Designing a minibinder against antigen TpF1

TpF1 is an antigen from Treponema pallidum, the bacterium that causes syphilis. The site considered here combines a loop and the helix end just before it with a neighboring helical surface rich in charged side chains.

Target sequence: NMCTDGKKYHSTATSAAVGASAPGVPDARAIAAICEQLRQHVADLGVLYIKLHNYHWHIYGIEFKQVHELLEEYYVSVTEAFDTIAERLLQLGAQAPASMAEYLALSGIAEETEKEITIVSALARVKRDFEYLSTRFSQTQVLAAESGDAVTDGIITDILRTLGKAIWMLGATLKA

Starting binder, 64 residues: DEDDELDENNPNSPAGQARWRRQRLKNQIDRVIFELEKALDGDDPEEARALLAKLRALREALDA

Predicted complex (target, then binder):
């Protein structure tokens, strides 16, 4: 159980050596820190999934159809990242948050409460949330790289690539 | 059951509710820091001042 405080993985026989890891293998403290960030990422993506659906259903404006379809592309990408990060937590020996209560408690993304929103406003809010995610994922990537967790680093690289493209596209769209 | 009241891993228990409130406030602080950095980068001092006030309020709520 690599995301716990090292209890199971490092028995009581070598307590001082339990905190030290071989070169290229993250120690239990580093894994726990990574898992803490991944839990927040799962929560952010869970909230954002519903938020993107809110916009998908409730935006209005002359370009409704194309934005309606764009938002669908976004929540499909979000749910793929959501599942990938949750499964990485399991691979690291942790549990993934899996309830709406946990998502709301952990997320830095605010739910959308308006049921009538212009396309421009919705896309601006989506872009801001994607920028927030990009910042938070970049911070986790630094932690993963410093800890030797190449798999988490690689997962985050793929997500950042998708976010970067989306942010650029939204910026071009909103510039008018 | 009274044992459920003290289980901070149970989000419906009183201890769990306190833990989740604290985590929500910490995550809101992180979001406000992100927004403040964007406001400073965009040279929007009125927004930056409003965000700083919000950050102080969140810190006070966390300490309560």
């Amino acid at each position: 159980n690599m995301c716990t405080d090292g209890k199971k993985y490092h028995s009581t026989a070598t307590s001082a050596a339990v905190g030290a890891s071989a070169p290229g293998v993250p120690d239990a403290r580093a894994i726990a820190a990574i898992c803490e960030q991944l839990r927040q990422h799962v929560a952010d993506l869970g909230v954002l999934y519903i938020k993107l659906h809110n916009y998908h259903w409730h935006i209005y404006g002359i370009e409704f159809k194309q934005v309606h379809e764009l938002l669908e592309e976004y929540y499909v990408s979000v749910t793929e990242a959501f599942d990938t990060i949750a499964e990485r937590l399991l691979q690291l020996g942790a549990q993934a948050p899996a309830s709406m209560a946990e998502y709301l408690a952990l997320s830095g993304i605010a739910e959308e409460t308006e049921k009538e929103i212009t396309i421009v406003s919705a896309l601006a809010r989506v872009k801001r949330d994607f920028e927030y995610l990009s910042t938070r994922f970049s911070q986790t990537q630094v932690l993963a790289a410093e800890s030797g967790d190449a798999v988490t680093d690689g997962i985050i690289t793929d997500i950042l690539r998708t976010l970067g493209k989306a942010i650029w596209m939204l910026g071009a769209t909103l510039k008018a | 059951d009274e044992d459920d009241e003290l289980d901070e891993n149970n989000p419906n228990s009183p201890a769990g509710q306190a833990r989740w409130r604290r985590q929500r406030l910490k995550n809101q602080i992180d979001r406000v820091i992100f927004e403040l950095e964007k406001a400073l980068d965009g040279d929007d001092p009125e927004e930056a001042r409003a965000l700083l006030a919000k950050l102080r309020a969140l810190r006070e709520a966390l300490d309560a």

None of these binders has been made or assayed, so every structure and outcome is a prediction.

The starting binder meets TpF1 with its second helix. Binder Trp20, Arg24 and Asn27 lie around target Ala105 and Leu106, while binder Asp30, Arg31, Phe34, Glu35 and Lys38 face the target helix spanning Arg128 to Arg136. Each trial makes substitutions in the best binder so far, called the reference, and is compared with it.

1. The first trial is p.Asn27Gln/p.Arg31Val/p.Phe34Leu/p.Lys38Arg. In the reference, Asn27 hydrogen-bonds to the backbone of target Ala105 and Leu106, Arg31 and Lys38 form salt bridges with target Asp129 and Glu131 respectively, and Phe34 rests on target Arg128, Glu131, Tyr132 and Thr135. The variant scores far below the reference and is dropped. It has no reliable binding pose. Losing the arginine's charge or the aromatic ring could be responsible, but the effects cannot be separated.

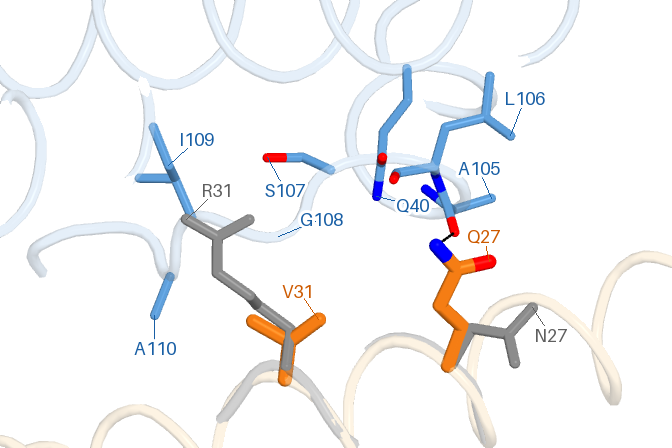
Binder p.Asn27Gln/p.Arg31Val near target Gln40 and Ala105 to Ala110, with the old binder overlaid on the new pose, old side chains in gray, new ones in orange and target residues in blue. Throughout, dashed lines are the polar contacts of just the one model drawn; the text follows the consensus of the predictions, so the two can differ.

2. In p.Arg24Met/p.Arg31Thr, two arginines are replaced. Arg24 touches target Ala105 and shares a backbone hydrogen bond with it. Arg31, besides its salt bridge, bonds to the backbone of target Gly108 and lies against target Tyr132. Predicted affinity falls sharply, and the reference stands. Again the binder cannot be placed with confidence. Both trials so far put a short, neutral residue at position 31, suggesting that arginine's reach and charge matter, although neither isolates it.

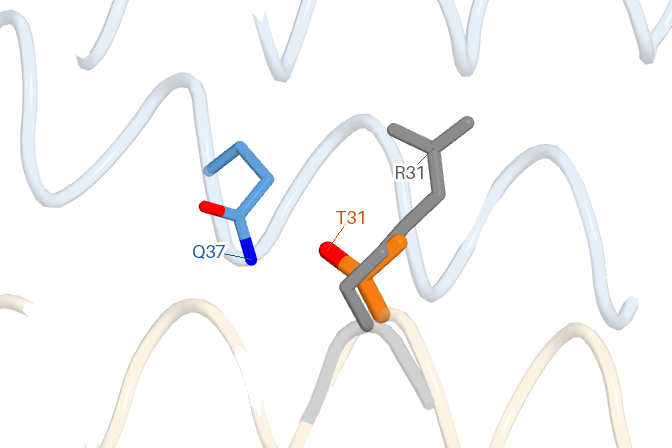
Binder p.Arg31Thr with target Gln37, the old binder overlaid on the new pose.

3. The pair p.Asn27Ser/p.Lys38Met replaces the asparagine bonded to target Ala105 and Leu106 and the lysine paired with target Glu131. Predicted affinity rises, and both substitutions are carried forward. Ser27 still touches target Leu106 and bonds to its backbone, while Met38 gives up the salt bridge and leans on target Arg128. Serine may fit more easily against the backbone, and methionine may suit the hydrocarbon stretch of the arginine side chain. Either could supply the gain.

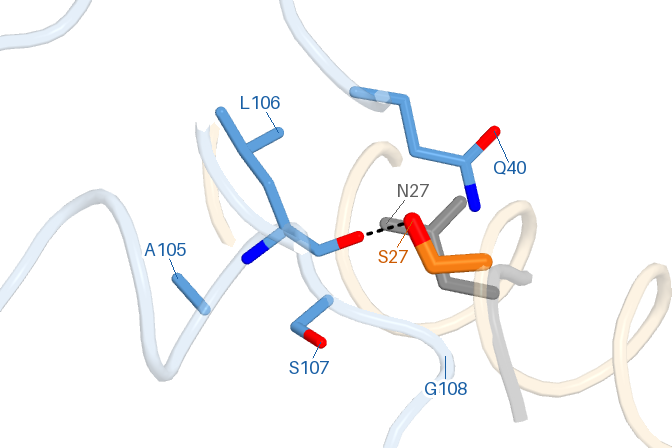
Binder p.Asn27Ser beside target Gln40 and Ala105 to Gly108.

4. With p.Ser27Asn/p.Glu35Asp, the serine on target Leu106 reverts, and the glutamate paired with target Arg128 shortens by one carbon. Predicted affinity is probably lower, so neither is kept. Both new residues retain those partners, and binder Glu47 gains a salt bridge to target Arg128. However, binder Asp30 loses target Arg136, and binder Gln23 leaves target Leu106, perhaps because the helix shifts to accommodate the new side chains.

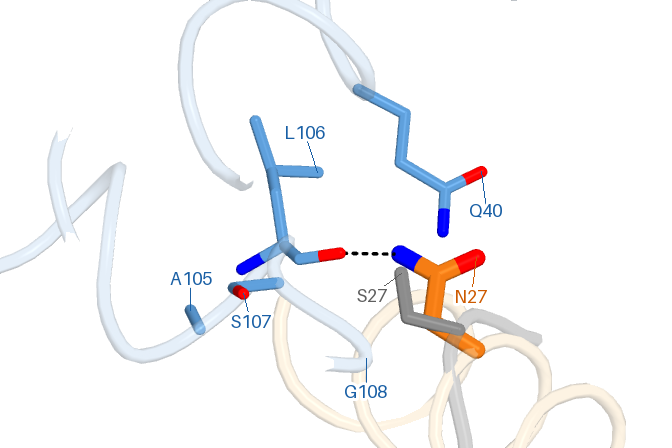
Binder p.Ser27Asn with target Gln40 and Ala105 to Gly108.

5. Next comes p.Ser27Asn/p.Arg31Gln/p.Glu35Ser/p.Met38Gln. Ser27 contacts target Leu106, Arg31 links target Gly108, Asp129 and Tyr132, and Glu35 and Met38 both meet target Arg128. This combination is expected to reduce affinity greatly and is discarded. No dependable pose emerges. A plausible cause is the removal of two charges that form salt bridges, since glutamine and serine offer hydrogen bonds but no ionic pairing.

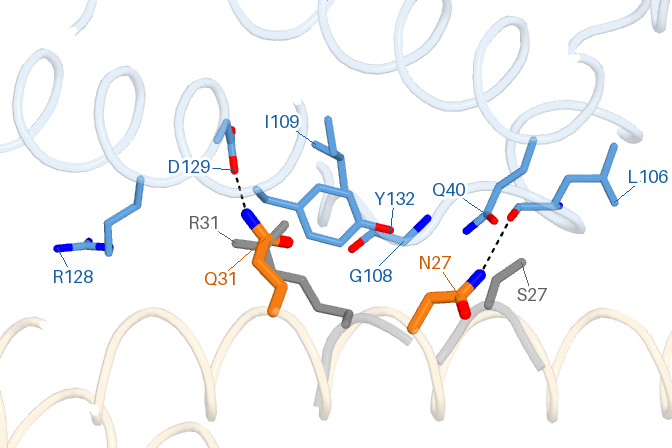
Binder p.Ser27Asn/p.Arg31Gln among target residues including Leu106, Gly108, Asp129 and Tyr132.

6. The set p.Gly16Ala/p.Trp20Arg/p.Ser27Asn/p.Met38Gln alters a glycine with no steady target contact, the tryptophan covering target Ala101, Glu102 and Ala105, and the residues on target Leu106 and Arg128. The design scores far below the reference, which stays. Its pose is too uncertain to read contacts from. Making positions 20 and 38 more polar may weaken their packing, but no single substitution can be blamed.

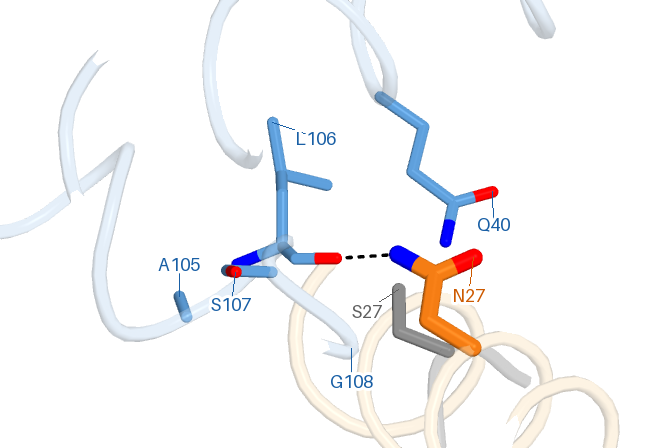
Binder p.Ser27Asn near target Gln40 and Ala105 to Gly108.

7. A single substitution, p.Trp20Leu, removes the large ring lying across target Ala101, Glu102 and Ala105. Predicted affinity is higher, and Leu20 joins the reference. Of those partners, leucine keeps only Ala105. A compact hydrophobic side chain may match the alanine's methyl group and let the helix settle more comfortably, even though it covers less of the target.

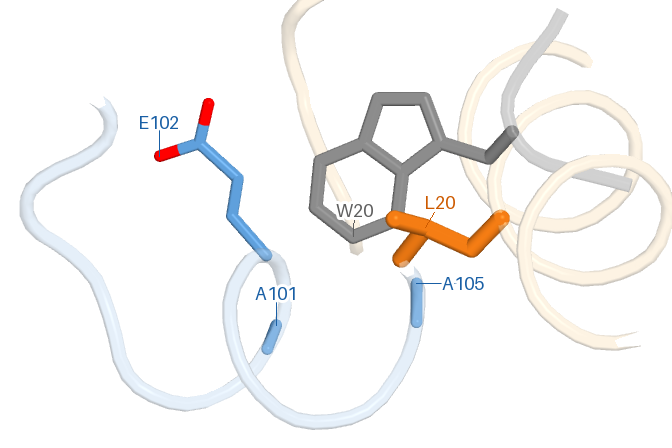
Binder p.Trp20Leu beside target Ala101, Glu102 and Ala105.

8. In p.Asp4Glu/p.Leu51Thr, the changes fall in the binder's first and third helices, at residues with no lasting target contact. Predicted affinity falls, and the pair is set aside. Neither new residue engages TpF1. Binder Lys26 gains a salt bridge to target Glu36, but binder Asp30 and Met38 lose target Arg136 and Arg128 respectively. The effect appears indirect, possibly through the way the binder's helices pack together.

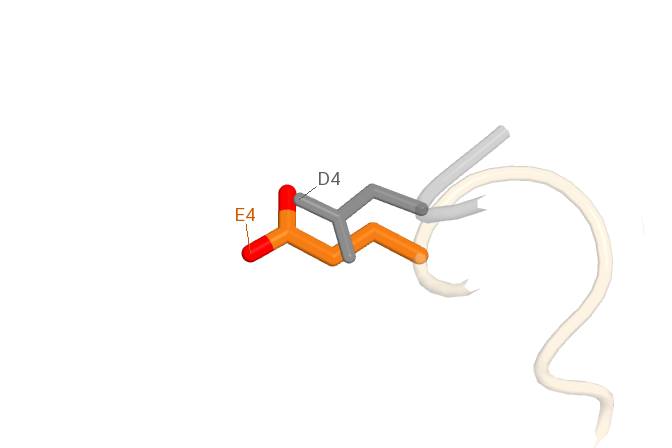
Binder p.Asp4Glu, with no target residue near enough to draw.

9. The substitutions p.Pro11Tyr/p.Phe34Ile replace a loop proline without a steady partner and the ring resting on target Arg128, Glu131, Tyr132 and Thr135. Predicted affinity is much lower, so the reference holds. Tyr11 only grazes target Ser99 and Glu102. Ile34 touches target Tyr132, Thr135 and Arg136, and binder Arg24 loses its backbone bond to target Ala105. Branched isoleucine may be a poor stand-in for a flat ring, though the loop change could also contribute.

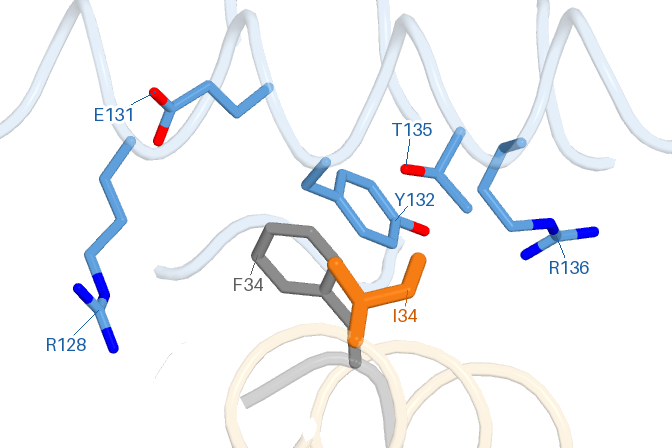
Binder p.Phe34Ile with target Arg128, Glu131, Tyr132, Thr135 and Arg136.

10. Here p.Leu51Thr is tried alone, at a third-helix leucine that makes no regular contact with TpF1. It scores below the reference and is not kept. Thr51 also stays off the target, yet binder Ser27 and Met38 lose their packing against target Leu106 and Arg128, while binder Pro11 and Arg19 pick up target Glu102. This substitution could therefore explain trial 8. Threonine is more polar and less suited to helices than leucine, so it may unsettle the fold behind the interface.

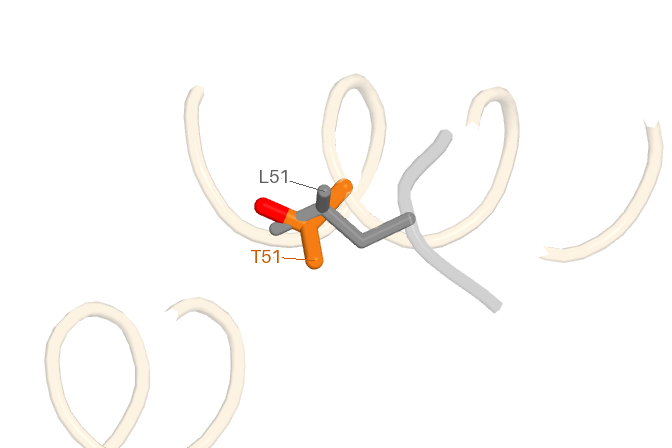
Binder p.Leu51Thr, with no target residue close enough to show.

11. The set p.Leu6Arg/p.Glu37Lys/p.Leu40Glu/p.Arg56Glu spans all three binder helices, at positions lacking steady target contacts. Together the substitutions are expected to enhance affinity, and all four are carried forward. The new residues make no steady contacts either, so direct interactions do not explain the gain. Trading two leucines for charged residues and reversing two charges might favor the fold or its orientation on the target.

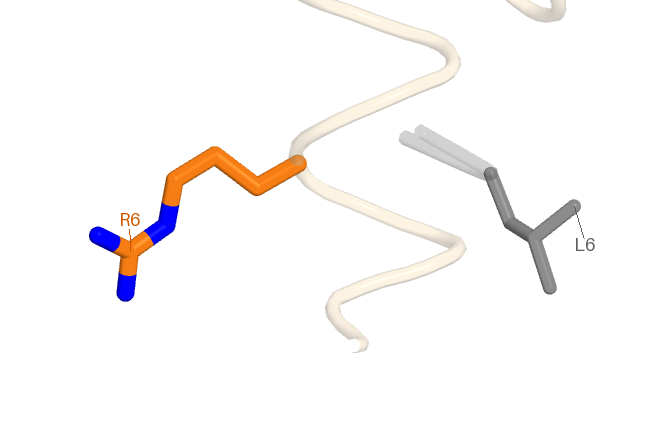
Binder p.Leu6Arg, with the old binder overlaid on the new pose and no target residue in drawing range.

12. With p.Glu8Pro/p.Pro45Val, a proline enters the first helix and another leaves the third, neither at a position in steady touch with TpF1. Predicted affinity is essentially unchanged, and the reference is retained. Both new residues remain off the interface. Binder Lys26 gains a salt bridge to target Glu36 and binder Ser27 a bond to the backbone of target Leu106, while binder Gln23 leaves target Ala105. These shifts seem to cancel or matter little.

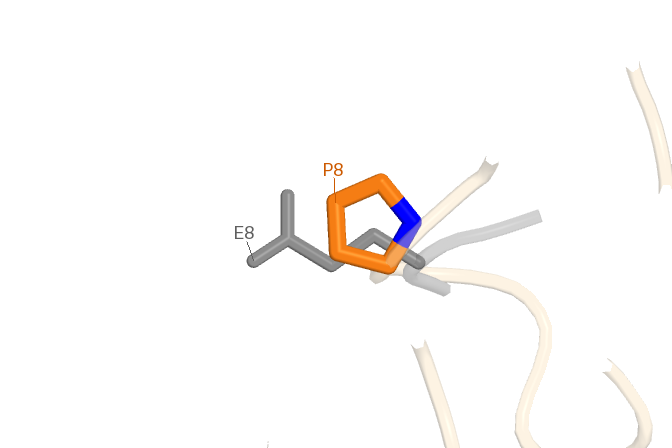
Binder p.Glu8Pro, with the old binder overlaid on the new pose and no target residue near enough to appear.

13. On its own, p.Glu35Ser replaces the glutamate that forms a salt bridge with target Arg128. Predicted affinity falls steeply, so Glu35 stays. Ser35 finds no steady partner. Binder Asp30 also exchanges its salt bridge with target Arg136 for a hydrogen bond to target Gln40. Serine has neither glutamate's length nor its charge, and the result suggests that the Arg128 pairing helps hold the whole helix in position.

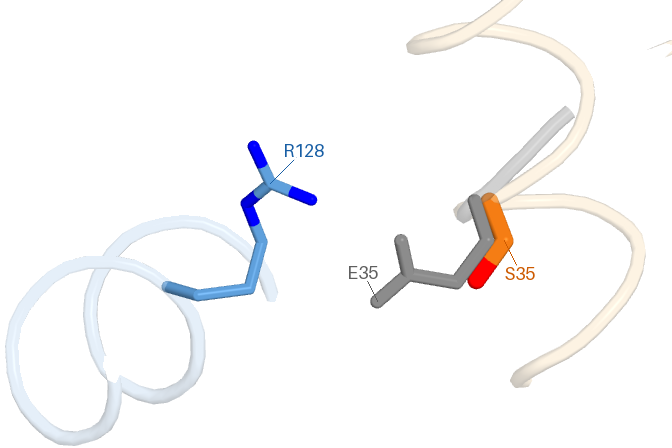
Binder p.Glu35Ser with target Arg128.

14. In p.Gln17Lys/p.Arg19Lys/p.Ser27Asn/p.Gly42Asp, only Ser27 starts with steady contacts. In the current reference it bonds to the backbone of target Ala105 and Ser107 and nestles against target Leu106 and Ser107. The variant scores below the reference and is dropped. Asn27 touches target Gln40 and Leu106, bonding to the latter's backbone, and Asp42 pairs with target Arg128. Binder Leu20 and Gln23 both leave target Ala105, a rearrangement that may outweigh the added salt bridge.

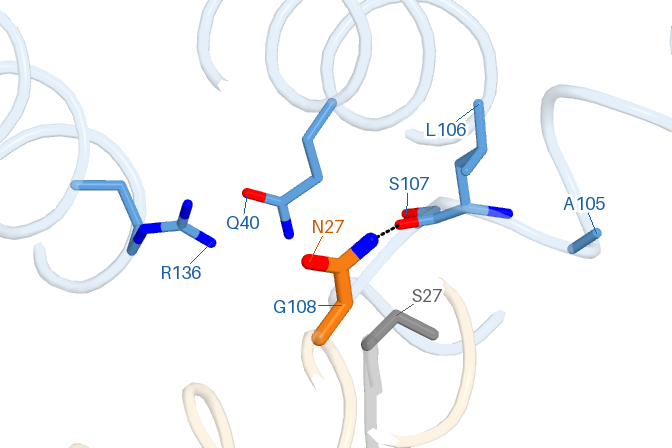
Binder p.Ser27Asn with target Gln40, Ala105 to Gly108, and Arg136.

15. The pair p.Arg19Lys/p.Asp41Gly changes two second-helix residues with no persistent target partner. The result scores about level with the reference, which remains in place. Neither replacement gains a partner. Binder Arg24 loses its hydrogen bonds to the backbone of target Leu104 and Ser107, suggesting that those particular bonds contribute little.

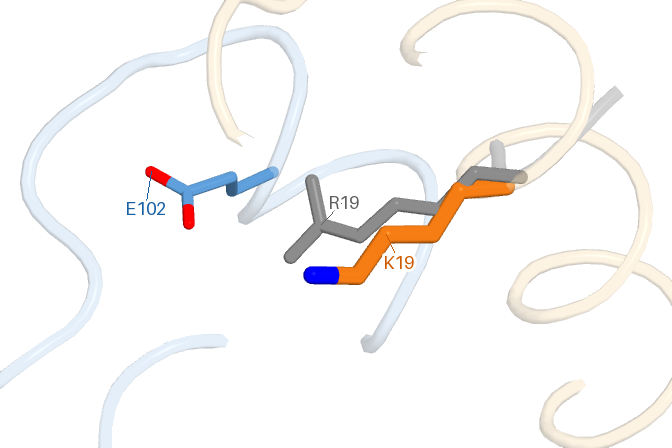
Binder p.Arg19Lys near target Glu102.

16. The combination p.Ser27Asn/p.Glu35Asp returns on the current reference, where Ser27 lies along target Ala105 to Ser107 and Glu35 pairs with target Arg128. Predicted affinity is lower, and neither substitution is adopted. Asn27 bonds to target Gln40 and the backbone of target Ala105 and Leu106. Asp35 keeps the salt bridge, joined by binder Glu47, but binder Gln23 leaves target Ala105. As in trial 4, side-chain length may affect how the helix sits, although the two substitutions remain entangled.

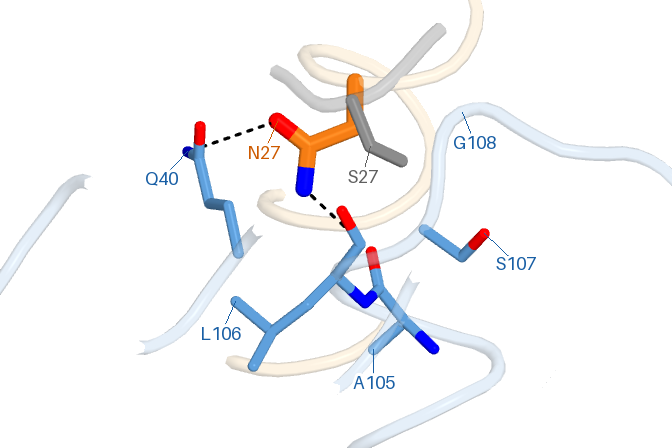
Binder p.Ser27Asn alongside target Gln40 and Ala105 to Gly108.

The best design overall comes from trial 11 and carries p.Leu6Arg/p.Trp20Leu/p.Asn27Ser/p.Glu37Lys/p.Lys38Met/p.Leu40Glu/p.Arg56Glu. Its predicted affinity is far higher than that of the starting binder, and its interface is modelled with moderate confidence.

Final sequence: DEDDERDENNPNSPAGQARLRRQRLKSQIDRVIFELKMAEDGDDPEEARALLAKLEALREALDA

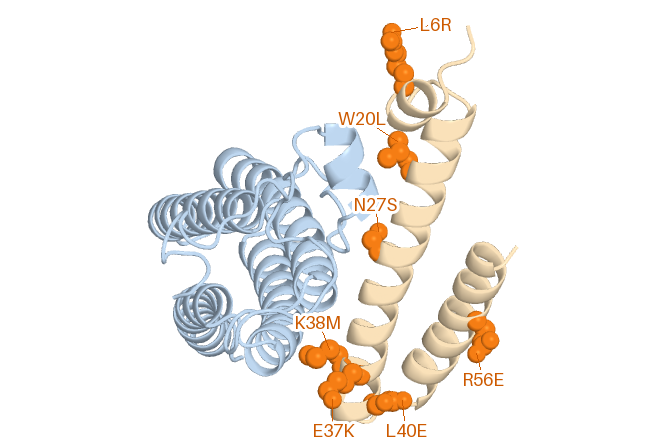
The final complex, with TpF1 in pale blue, the binder in pale orange and side chains that differ from the start as orange spheres.

The predictions favor a binder that lays one helix across both parts of the site. Near target Ala105 to Ser107, they prefer compact, hydrophobic leucine to tryptophan at binder position 20, with Gln23 and Arg24 packing alongside. They also lean toward a small hydrogen-bonding serine at 27, although that position is never changed alone.

Along the target's charged helix, they favor complementary charges around a hydrophobic patch. Binder Asp30 pairs with target Arg136, binder Arg31 with target Asp129, and binder Glu35 with target Arg128, while the binder's aromatic Phe34 and flexible Met38 supply packing. The evidence is most direct for Glu35. Support for Arg31, Phe34 and Met38 comes from combined substitutions, and for Asp30 from contacts alone.

The predictions argue against short, neutral residues at binder positions 31 and 35, against losing the ring at 34, and against threonine in place of Leu51, even though that residue lies outside the interface.